# Minibinder substitutions against a Lunatimonas receiver domain

The target was a response regulator receiver domain protein from Lunatimonas.

Target sequence: MKSTFSTLIVDDDKLALHYIMRRAKETLIPGDFHVAENGKEAIDKLEDLSDDTDQVLVLLDLNMPVMTGWDFLDLLTGKPYKEKTLVVIVTSSTSQIDKDRSKKYKEVIGYIEKPLATETLREVLYLFDNNLIVTKPD

Starting binder: MTREEVREFFEDKVEYFREKVEEEGLDEEELAKLAYEFYREFIERHGDELDEEIEYLKSEGGGSKRYQALQLIKELGEEYKEENQ

The two are predicted to dock like this:
Amino acid sequence: MKSTFSTLIVDDDKLALHYIMRRAKETLIPGDFHVAENGKEAIDKLEDLSDDTDQVLVLLDLNMPVMTGWDFLDLLTGKPYKEKTLVVIVTSSTSQIDKDRSKKYKEVIGYIEKPLATETLREVLYLFDNNLIVTKPD
Amino acid sequence: MTREEVREFFEDKVEYFREKVEEEGLDEEELAKLAYEFYREFIERHGDELDEEIEYLKSEGGGSKRYQALQLIKELGEEYKEENQ
């Protein structure tokens, strides 16, 4: 049996998408990388990925117009594929209120303040799953 | 140029780069070419000041849109240059 993995990067800023993609690839996360520029596109792509992939990592910005990262998380809660979805929030918000709120979502395994550092992402993923996704950071 | 004028130069060019990327749906090769053109212009006009500006933007509170854009331009520009010697 083959385990498959995909990463979906969600941010309405196209330059942020490219920057975050490069940092994520540097962690050597296995599998394919995808992007979405808004919450609607993100939900649609996550549904498609979930049909074909055993596990999906979502790197999620909170501050998006129309459908926020919080709206995305609320929608995900009602979906059957939430059980194969992991979320790391990558956002400019330094608010403790936002950090505390994020802990209420079981899918959220990390909260990273922008700009994304490769080693910070590696640490979050390693602590969650101890070498399953990435190797131990130096 | 004064230090303030150099900073305004980087700000203006990063903003122009952002506008081009956001308007034009560039593939990775097109993005790298654009980044190289801007990276080369930065170096020609301001030498080693690029690294100083990146470090300044990094220290201004993290998460800076300008930091991410300028660092991206530098990385893509350097890689494109190395690949196309």

All structures and binding outcomes here came from computation, not experiment.

## 1. Arg18His/Glu79Asn

Binder Arg18, in helix 1, formed a salt bridge with target Asp13 and packed against target Leu15. Binder Glu79, in helix 4, paired with target Arg22. With both substitutions made, binding was predicted to be better, and this mutant became the parent for the next round.

His18 hydrogen-bonded to Asp13 and still lay against Leu15, while Asn79 only grazed Arg22. Binder Glu22 also gained contact with Asp13 and hydrogen bonds to the backbone of target Lys14 and Leu15. The compact histidine may have let helix 1 settle closer, though neither substitution was tested alone.

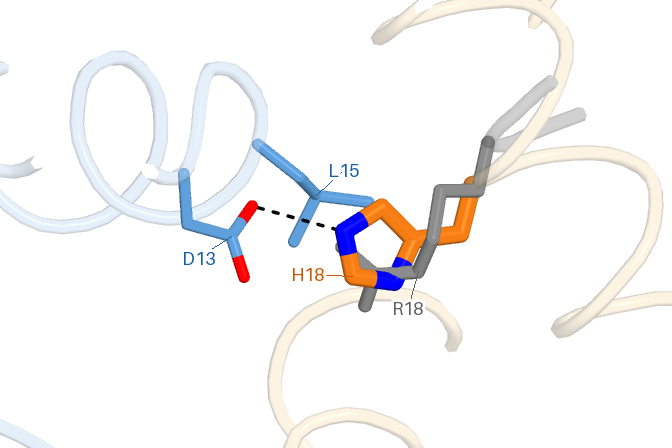
Arg18His beside target Asp13 and Leu15, with the old side chain in gray, the new one in orange and target residues in blue. Here and below, any dashes link polar atoms that lie close in one sampled model; a bond that most other predictions lack is treated as absent in the text.

## 2. Leu31Phe/Leu72Glu

Binder Leu31, in helix 2, rested on target His18, and Leu72, in helix 4, packed against target Leu15, Tyr19 and Arg22. The substitutions sharply reduced predicted affinity, and the parent was kept.

No reliable bound arrangement emerged. Burying a carboxylate against leucine and tyrosine is costly, so Glu72 was a plausible cause, but the bulkier Phe31 could also have interfered.

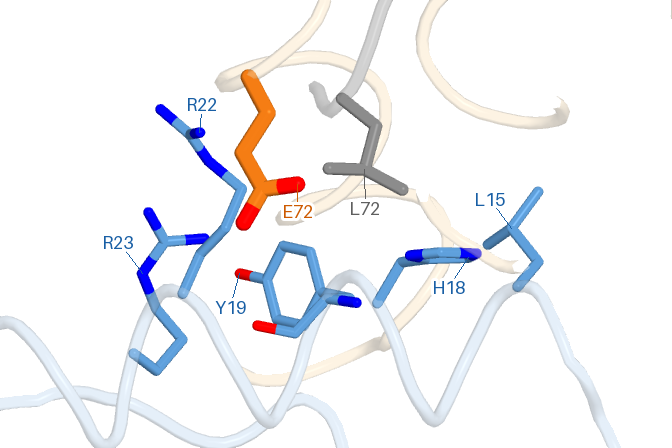
Leu72Glu superimposed on the parent's pose, with target Leu15, His18, Tyr19, Arg22 and Arg23.

## 3. Glu28Leu/Gln68Ile

Binder Glu28, in helix 2, hydrogen-bonded to target His18, while Gln68, in helix 4, lay against target Tyr19 and Pro115. Applied to the parent, the pair strongly disfavored modelled binding and was dropped.

Leu28 packed on His18, and Ile68 touched target Ala16 and Tyr19. Binder Lys65 gained contact with target Asp13, but binder Glu22 lost its contact with Asp13 and its hydrogen bond to the target Leu15 backbone. Binder Ala69 also left Leu15. Isoleucine branches close to the backbone and may have shifted how the helices sat.

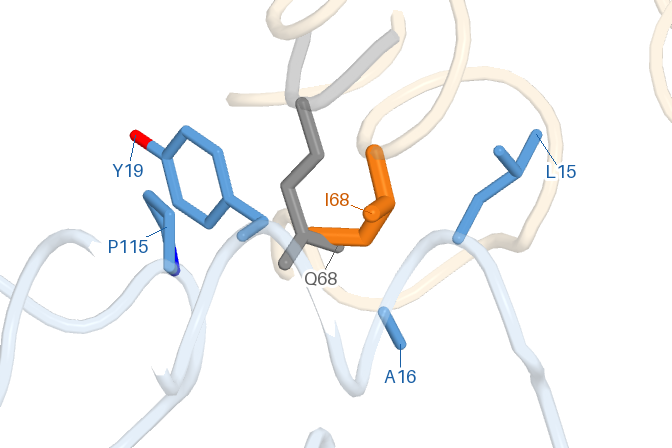
Gln68Ile among target Leu15, Ala16, Tyr19 and Pro115.

## 4. Glu28Asp/Arg40Gln/Ile43Met

Of these helix 2 residues, only Glu28 had a steady target contact, its hydrogen bond to His18. The computed verdict was an equivalent binder, and the parent stayed.

None of the new side chains engaged the target consistently. The hydrogen bond therefore seemed dispensable, which pointed toward Ile68 in the previous mutant without clearing Leu28.

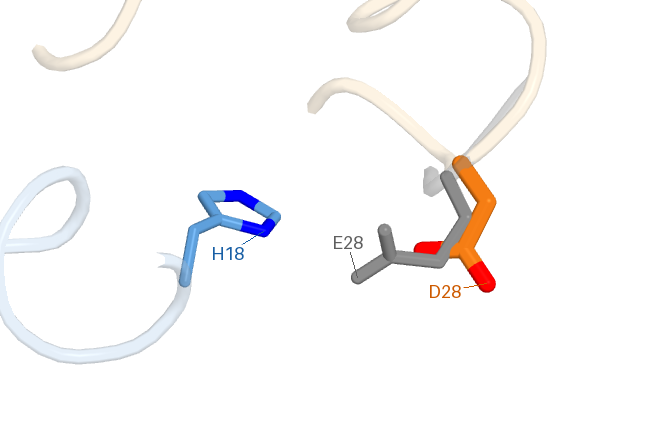
Glu28Asp near target His18.

## 5. Gly25Asn/Gln68Asn

Binder Gly25, in the loop after helix 1, brushed target Lys14, and Gln68 packed against target Tyr19 and Pro115. The predicted effect on binding was highly unfavorable, so neither substitution was kept.

Asn25 made no lasting contact, and Asn68 only skimmed target Asp13, Ala16 and Tyr19. Binder Lys65 met Asp13, but binder Glu22 lost its contacts with Asp13 and the Leu15 backbone, and binder Glu75 lost its salt bridge to target Arg22. Asparagine may have been too short to fill the glutamine's place, and replacing glycine could have strained the loop.

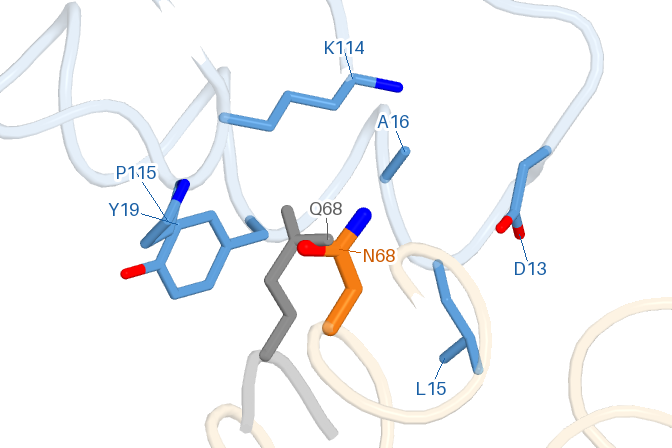
Gln68Asn with target Asp13, Leu15, Ala16, Tyr19, Lys114 and Pro115.

## 6. Leu31Arg/Gln68Asn/Asn79Phe

In the parent, Leu31 packed on target His18, Gln68 on target Tyr19 and Pro115, and Asn79 lightly touched target Arg22. With these substitutions, binding was expected to be much poorer, and the parent remained.

The complex could not be modelled with confidence. Asn68 recurred from the previous mutant, but Arg31 also put a charge at a nonpolar packing position, so the cause could not be narrowed down.

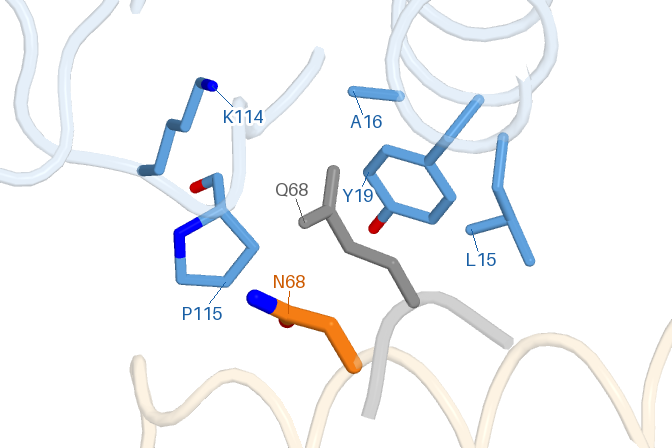
Gln68Asn overlaid on the parent's pose, with target Leu15, Ala16, Tyr19, Lys114 and Pro115.

## 7. Glu22Asn

Binder Glu22, in helix 1, packed against target Asp13 and Lys14 and hydrogen-bonded to the backbone of Lys14 and Leu15. Its negative charge sat close to that of Asp13. The substitution enhanced predicted affinity and was carried forward in the new parent.

Asn22 hydrogen-bonded to Asp13 and held Lys14 through packing and backbone hydrogen bonds, although the bond to Leu15 was gone. Binder His18 now packed on Asp13 too. The gain probably came from exchanging a repelling carboxylate for a neutral amide that could donate a hydrogen bond.

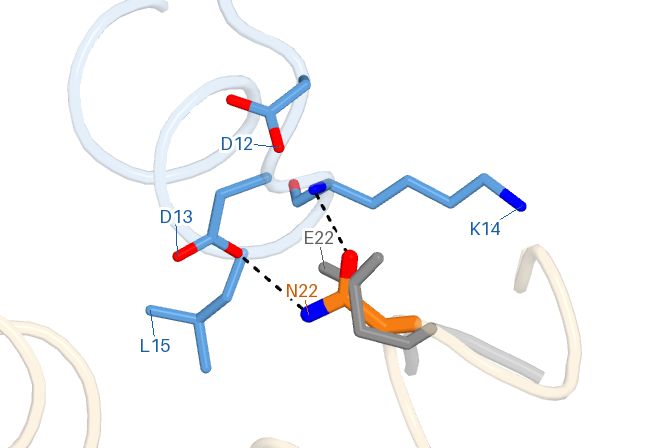
Glu22Asn beside target Asp12, Asp13, Lys14 and Leu15.

## 8. Glu28Pro/Glu75Arg

Binder Glu28 hydrogen-bonded to target His18, and Glu75, in helix 4, formed salt bridges with target Arg22 and Arg23. Together the substitutions heavily disfavored predicted binding and were discarded.

No dependable pose was found. Arg75 would have faced the target's arginines with a like charge, a likely source of repulsion. Proline might also have disturbed helix 2.

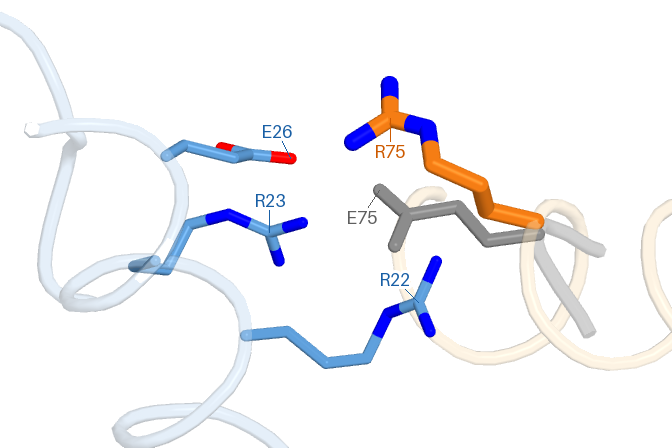
Glu75Arg placed on the parent's pose, with target Arg22, Arg23 and Glu26.

## 9. Lys65Phe/Tyr67Arg

In binder helix 4, Lys65 grazed target Asp13 and Tyr67 packed against target Pro115. The mutant was computed to be a severely impaired binder and did not replace the parent.

Phe65 found no steady partner, Arg67 still touched Pro115, and the backbone of binder Leu26 gained a hydrogen bond to target His18. Aromatic rings stack well on proline, so arginine may have been a poor stand-in, although the contacts alone did not explain so large a drop.

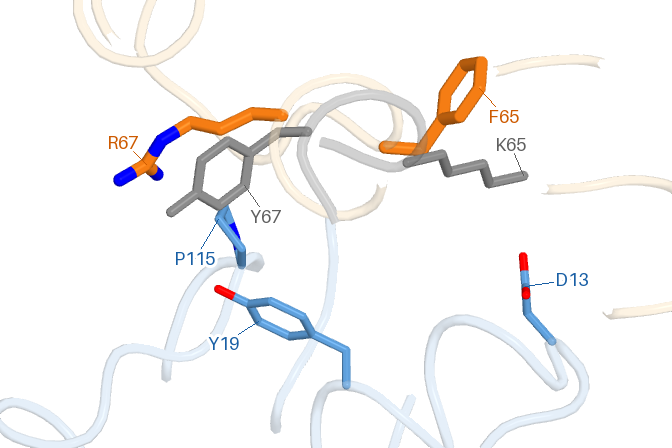
Tyr67Arg and Lys65Phe with target Asp13, Tyr19 and Pro115.

## 10. Leu26Ile/Ser64Glu/Leu76Phe

Binder loop residue Leu26 had slight contact with target His18. In helix 4, Ser64 packed on target Lys114 and Leu76 on target Arg22. The modelled effect was very unfavorable, and the parent stood.

Ile26 drew away from the target, Glu64 touched Lys114 without forming a salt bridge, and Phe76 only skimmed Arg22. The rigid ring may have fitted the arginine less well than leucine did, but its share of the loss was unknown.

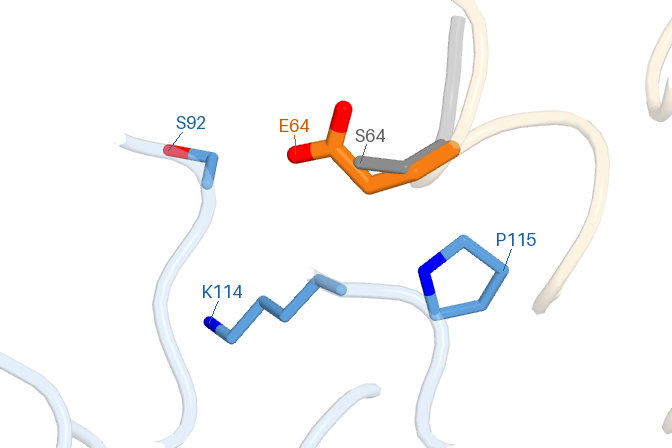
Ser64Glu near target Ser92, Lys114 and Pro115.

## 11. Gln68Asp

Binder Gln68 lay against target Tyr19 and Pro115. With aspartate in its place, binding was predicted to be far poorer, and the glutamine was retained.

This substitution alone left no credible pose. Aspartate is shorter and charged, so it probably gave up packing while bringing a carboxylate onto a largely nonpolar surface. Together with the isoleucine and asparagine mutants, it suggested a need for a long, flexible, neutral side chain.

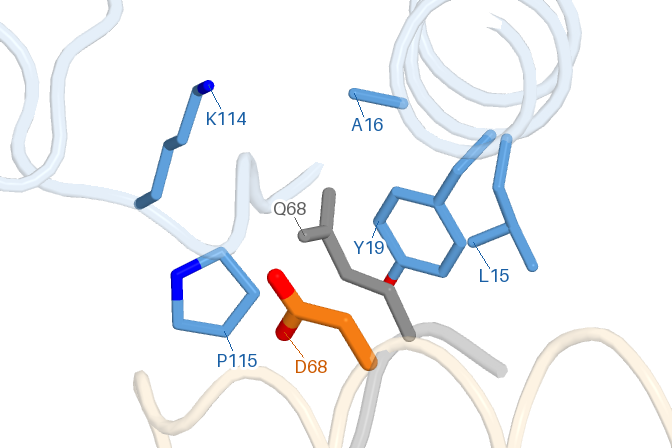
Gln68Asp superimposed on the parent's pose, with target Leu15, Ala16, Tyr19, Lys114 and Pro115.

## 12. Asn22Ser/Leu26Trp

Binder Asn22 hydrogen-bonded to target Asp13 and Lys14, while Leu26 just reached target His18. The substitutions greatly reduced computed affinity and were not kept.

Ser22 retained only its backbone hydrogen bond to Lys14, and binder His18 stopped packing on Asp13. Trp26 spread over target Leu17, His18 and Val35, and binder Lys65 formed a salt bridge with Asp13. These additions evidently did not compensate. Serine may have been too short to replace the amide, or tryptophan may have displaced the loop.

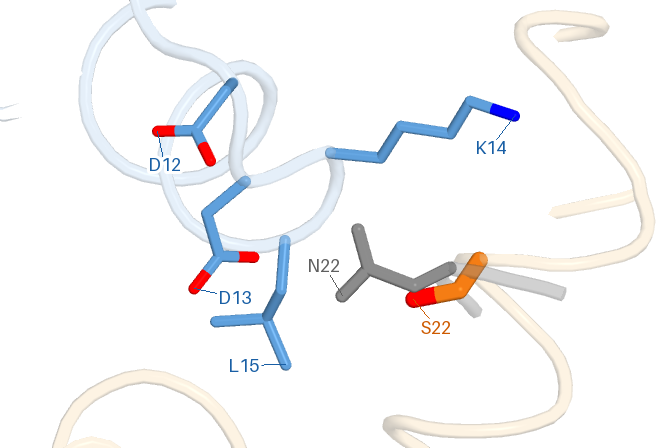
Asn22Ser beside target Asp12, Asp13, Lys14 and Leu15.

## 13. Gly25Asp/Gln68Trp/Ala69Leu

Binder Gly25 brushed target Lys14, Gln68 packed on target Tyr19 and Pro115, and Ala69, next along helix 4, sat against target Leu15. Applied to the parent, the set strongly disfavored predicted binding and was rejected.

The bound arrangement was too uncertain to interpret. Enlarging neighboring residues on the binding face could have crowded the target helix, and losing the loop glycine may have added strain.

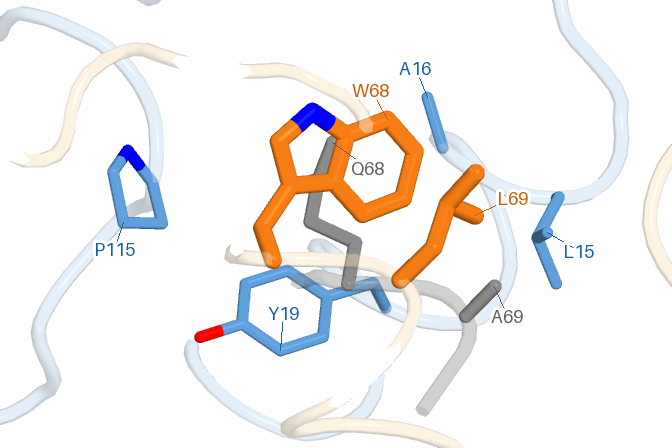
Gln68Trp and Ala69Leu with target Leu15, Ala16, Tyr19 and Pro115.

## 14. Gln71Asn/Glu75Tyr

In binder helix 4, Gln71 packed against target Tyr19, and Glu75 paired with target Arg22 and Arg23. The prediction was a much weaker binder, leaving the parent in place.

Asn71 still touched Tyr19, while Tyr75 lay against Arg22 with no salt bridges. As with Arg75, removing the negative charge opposite the arginines was a likely cause, though neither replacement was tested alone.

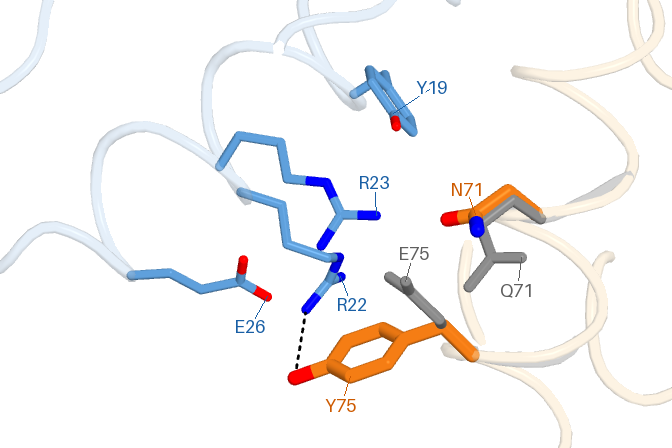
Glu75Tyr and Gln71Asn with target Tyr19, Arg22, Arg23 and Glu26.

## 15. Asp48Lys

Binder Asp48, in helix 3, had no steady contact with the target. Reversing its charge had essentially no predicted effect on binding, and the parent was unchanged.

Lys48 made no consistent contact either, and was presumably too distant for its charge to matter.

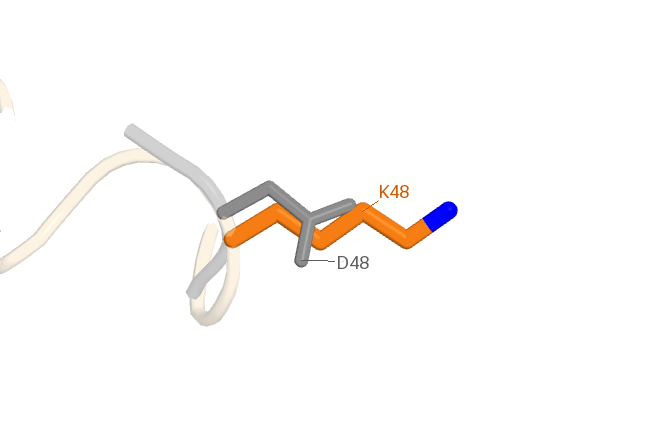
Asp48Lys, with no target residue close enough to be drawn.

## 16. Phe42Val/Gln71Met/Asn79Glu

Binder Gln71 packed on target Tyr19, whereas Phe42, in helix 2, and Asn79 had no steady target contacts. With these substitutions, binding was expected to be better, and the mutant became the parent.

Met71 packed on Tyr19, Glu79 restored the original salt bridge to target Arg22, and Val42 stayed off the interface. Binder Gln68 lost contact with target Pro115, so that contact seemed inessential. Methionine's nonpolar chain suits an aromatic ring, and either it or the salt bridge could have helped. The return of Glu79 also hinted that His18 had driven the first mutant's gain.

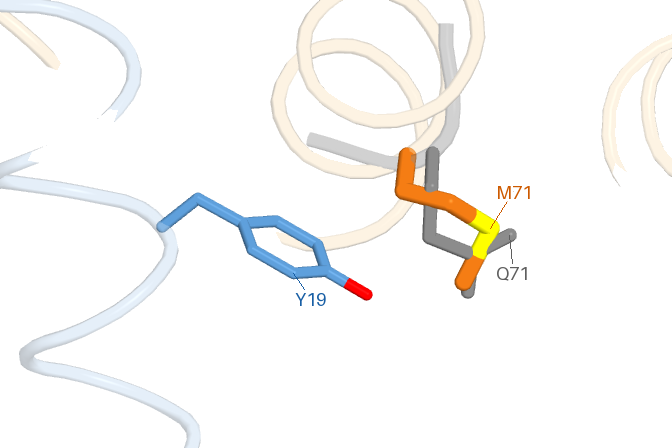
Gln71Met against target Tyr19.

## 17. Glu24Asn/Glu53Met/Lys65Met

Binder loop residue Glu24 grazed target Lys14, and Lys65 lightly touched target Asp13 and Leu15. Glu53, in helix 3, had no steady partner on the target. The substitutions were neutral with respect to predicted affinity and were not carried forward.

Met65 packed on Asp13, while Asn24 and Met53 made no lasting contact. Binder Gln68 regained target Pro115 and Leu72 reached target His18, but Asn22 lost its backbone hydrogen bond to Lys14 and Ser64 left target Lys114. These small shifts may have balanced out, and position 65 did not appear to need a positive charge.

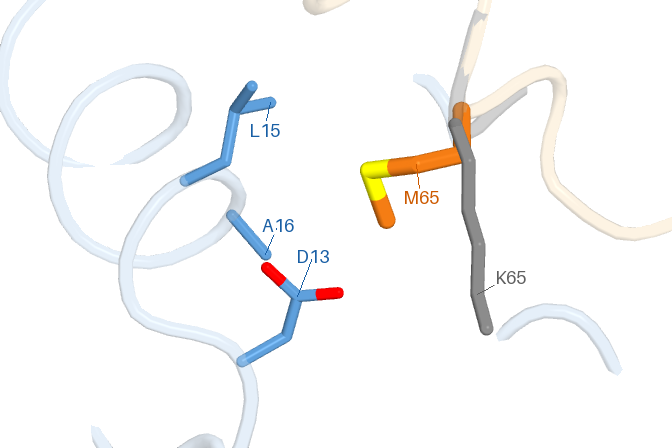
Lys65Met near target Asp13, Leu15 and Ala16.

## 18. Leu31Ala/Gln68Phe/Leu76Arg

Binder Leu31, Gln68 and Leu76 packed on target His18, Tyr19 and Arg22, respectively. Applied to the parent, the substitutions strongly disfavored modelled binding and were dropped.

No trustworthy complex was obtained. Each had a plausible cost: Ala31 offered less packing surface, Phe68 brought a rigid ring to a sensitive position, and Arg76 set a positive charge against Arg22.

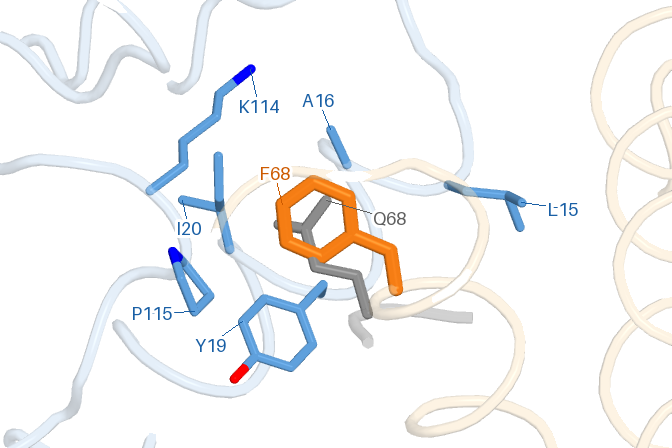
Gln68Phe with target Leu15, Ala16, Tyr19, Ile20, Lys114 and Pro115.

## What the predictions favored

The best design was mutant 16, which differed from the start by Arg18His/Glu22Asn/Phe42Val/Gln71Met. It was predicted to bind far better than the starting binder, with a confidently modelled interface.

Final binder: MTREEVREFFEDKVEYFHEKVNEEGLDEEELAKLAYEFYREVIERHGDELDEEIEYLKSEGGGSKRYQALMLIKELGEEYKEENQ

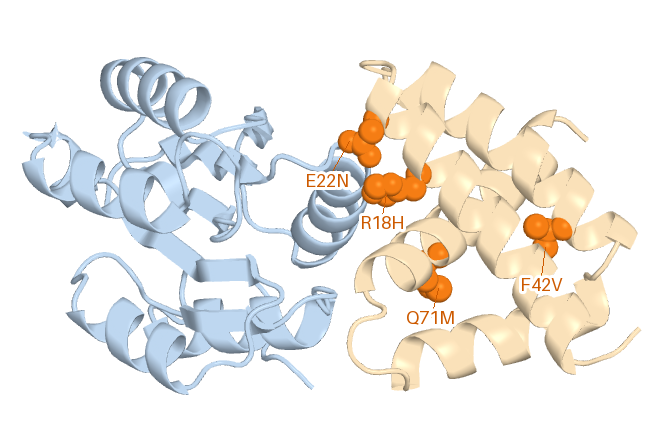
The whole final complex, with the target in pale blue, the binder in pale orange and side chains that differ from the start as orange spheres.

Binder helices 1 and 4 carried most of the interface. At target Asp13 and Lys14, the predictions favored compact hydrogen-bonding side chains, His18 and Asn22 of the binder. Asn22 in place of an acid was the only gain traced to a single substitution.

The target helix called for mostly nonpolar packing. Binder Phe17, Val21, Ala69 and Leu72 covered target Leu15, binder Leu31 met target His18, and binder Gln68, Met71 and Leu72 covered target Tyr19. Alongside, binder Ser64 and Tyr67 rested on the target's Lys114–Pro115 loop. Target Arg22 and Arg23 favored acidic partners: binder Glu75 bridged both, while Glu79 and Leu76 engaged Arg22.

The predictions argued most consistently against replacing binder Gln68, since every mutant that did so fared far worse, including aspartate alone. With less certainty, because the substitutions came in groups, they disfavored charge at binder positions 31 and 72, positive residues facing the target arginines, loss of Glu75, and added bulk at close-packed positions.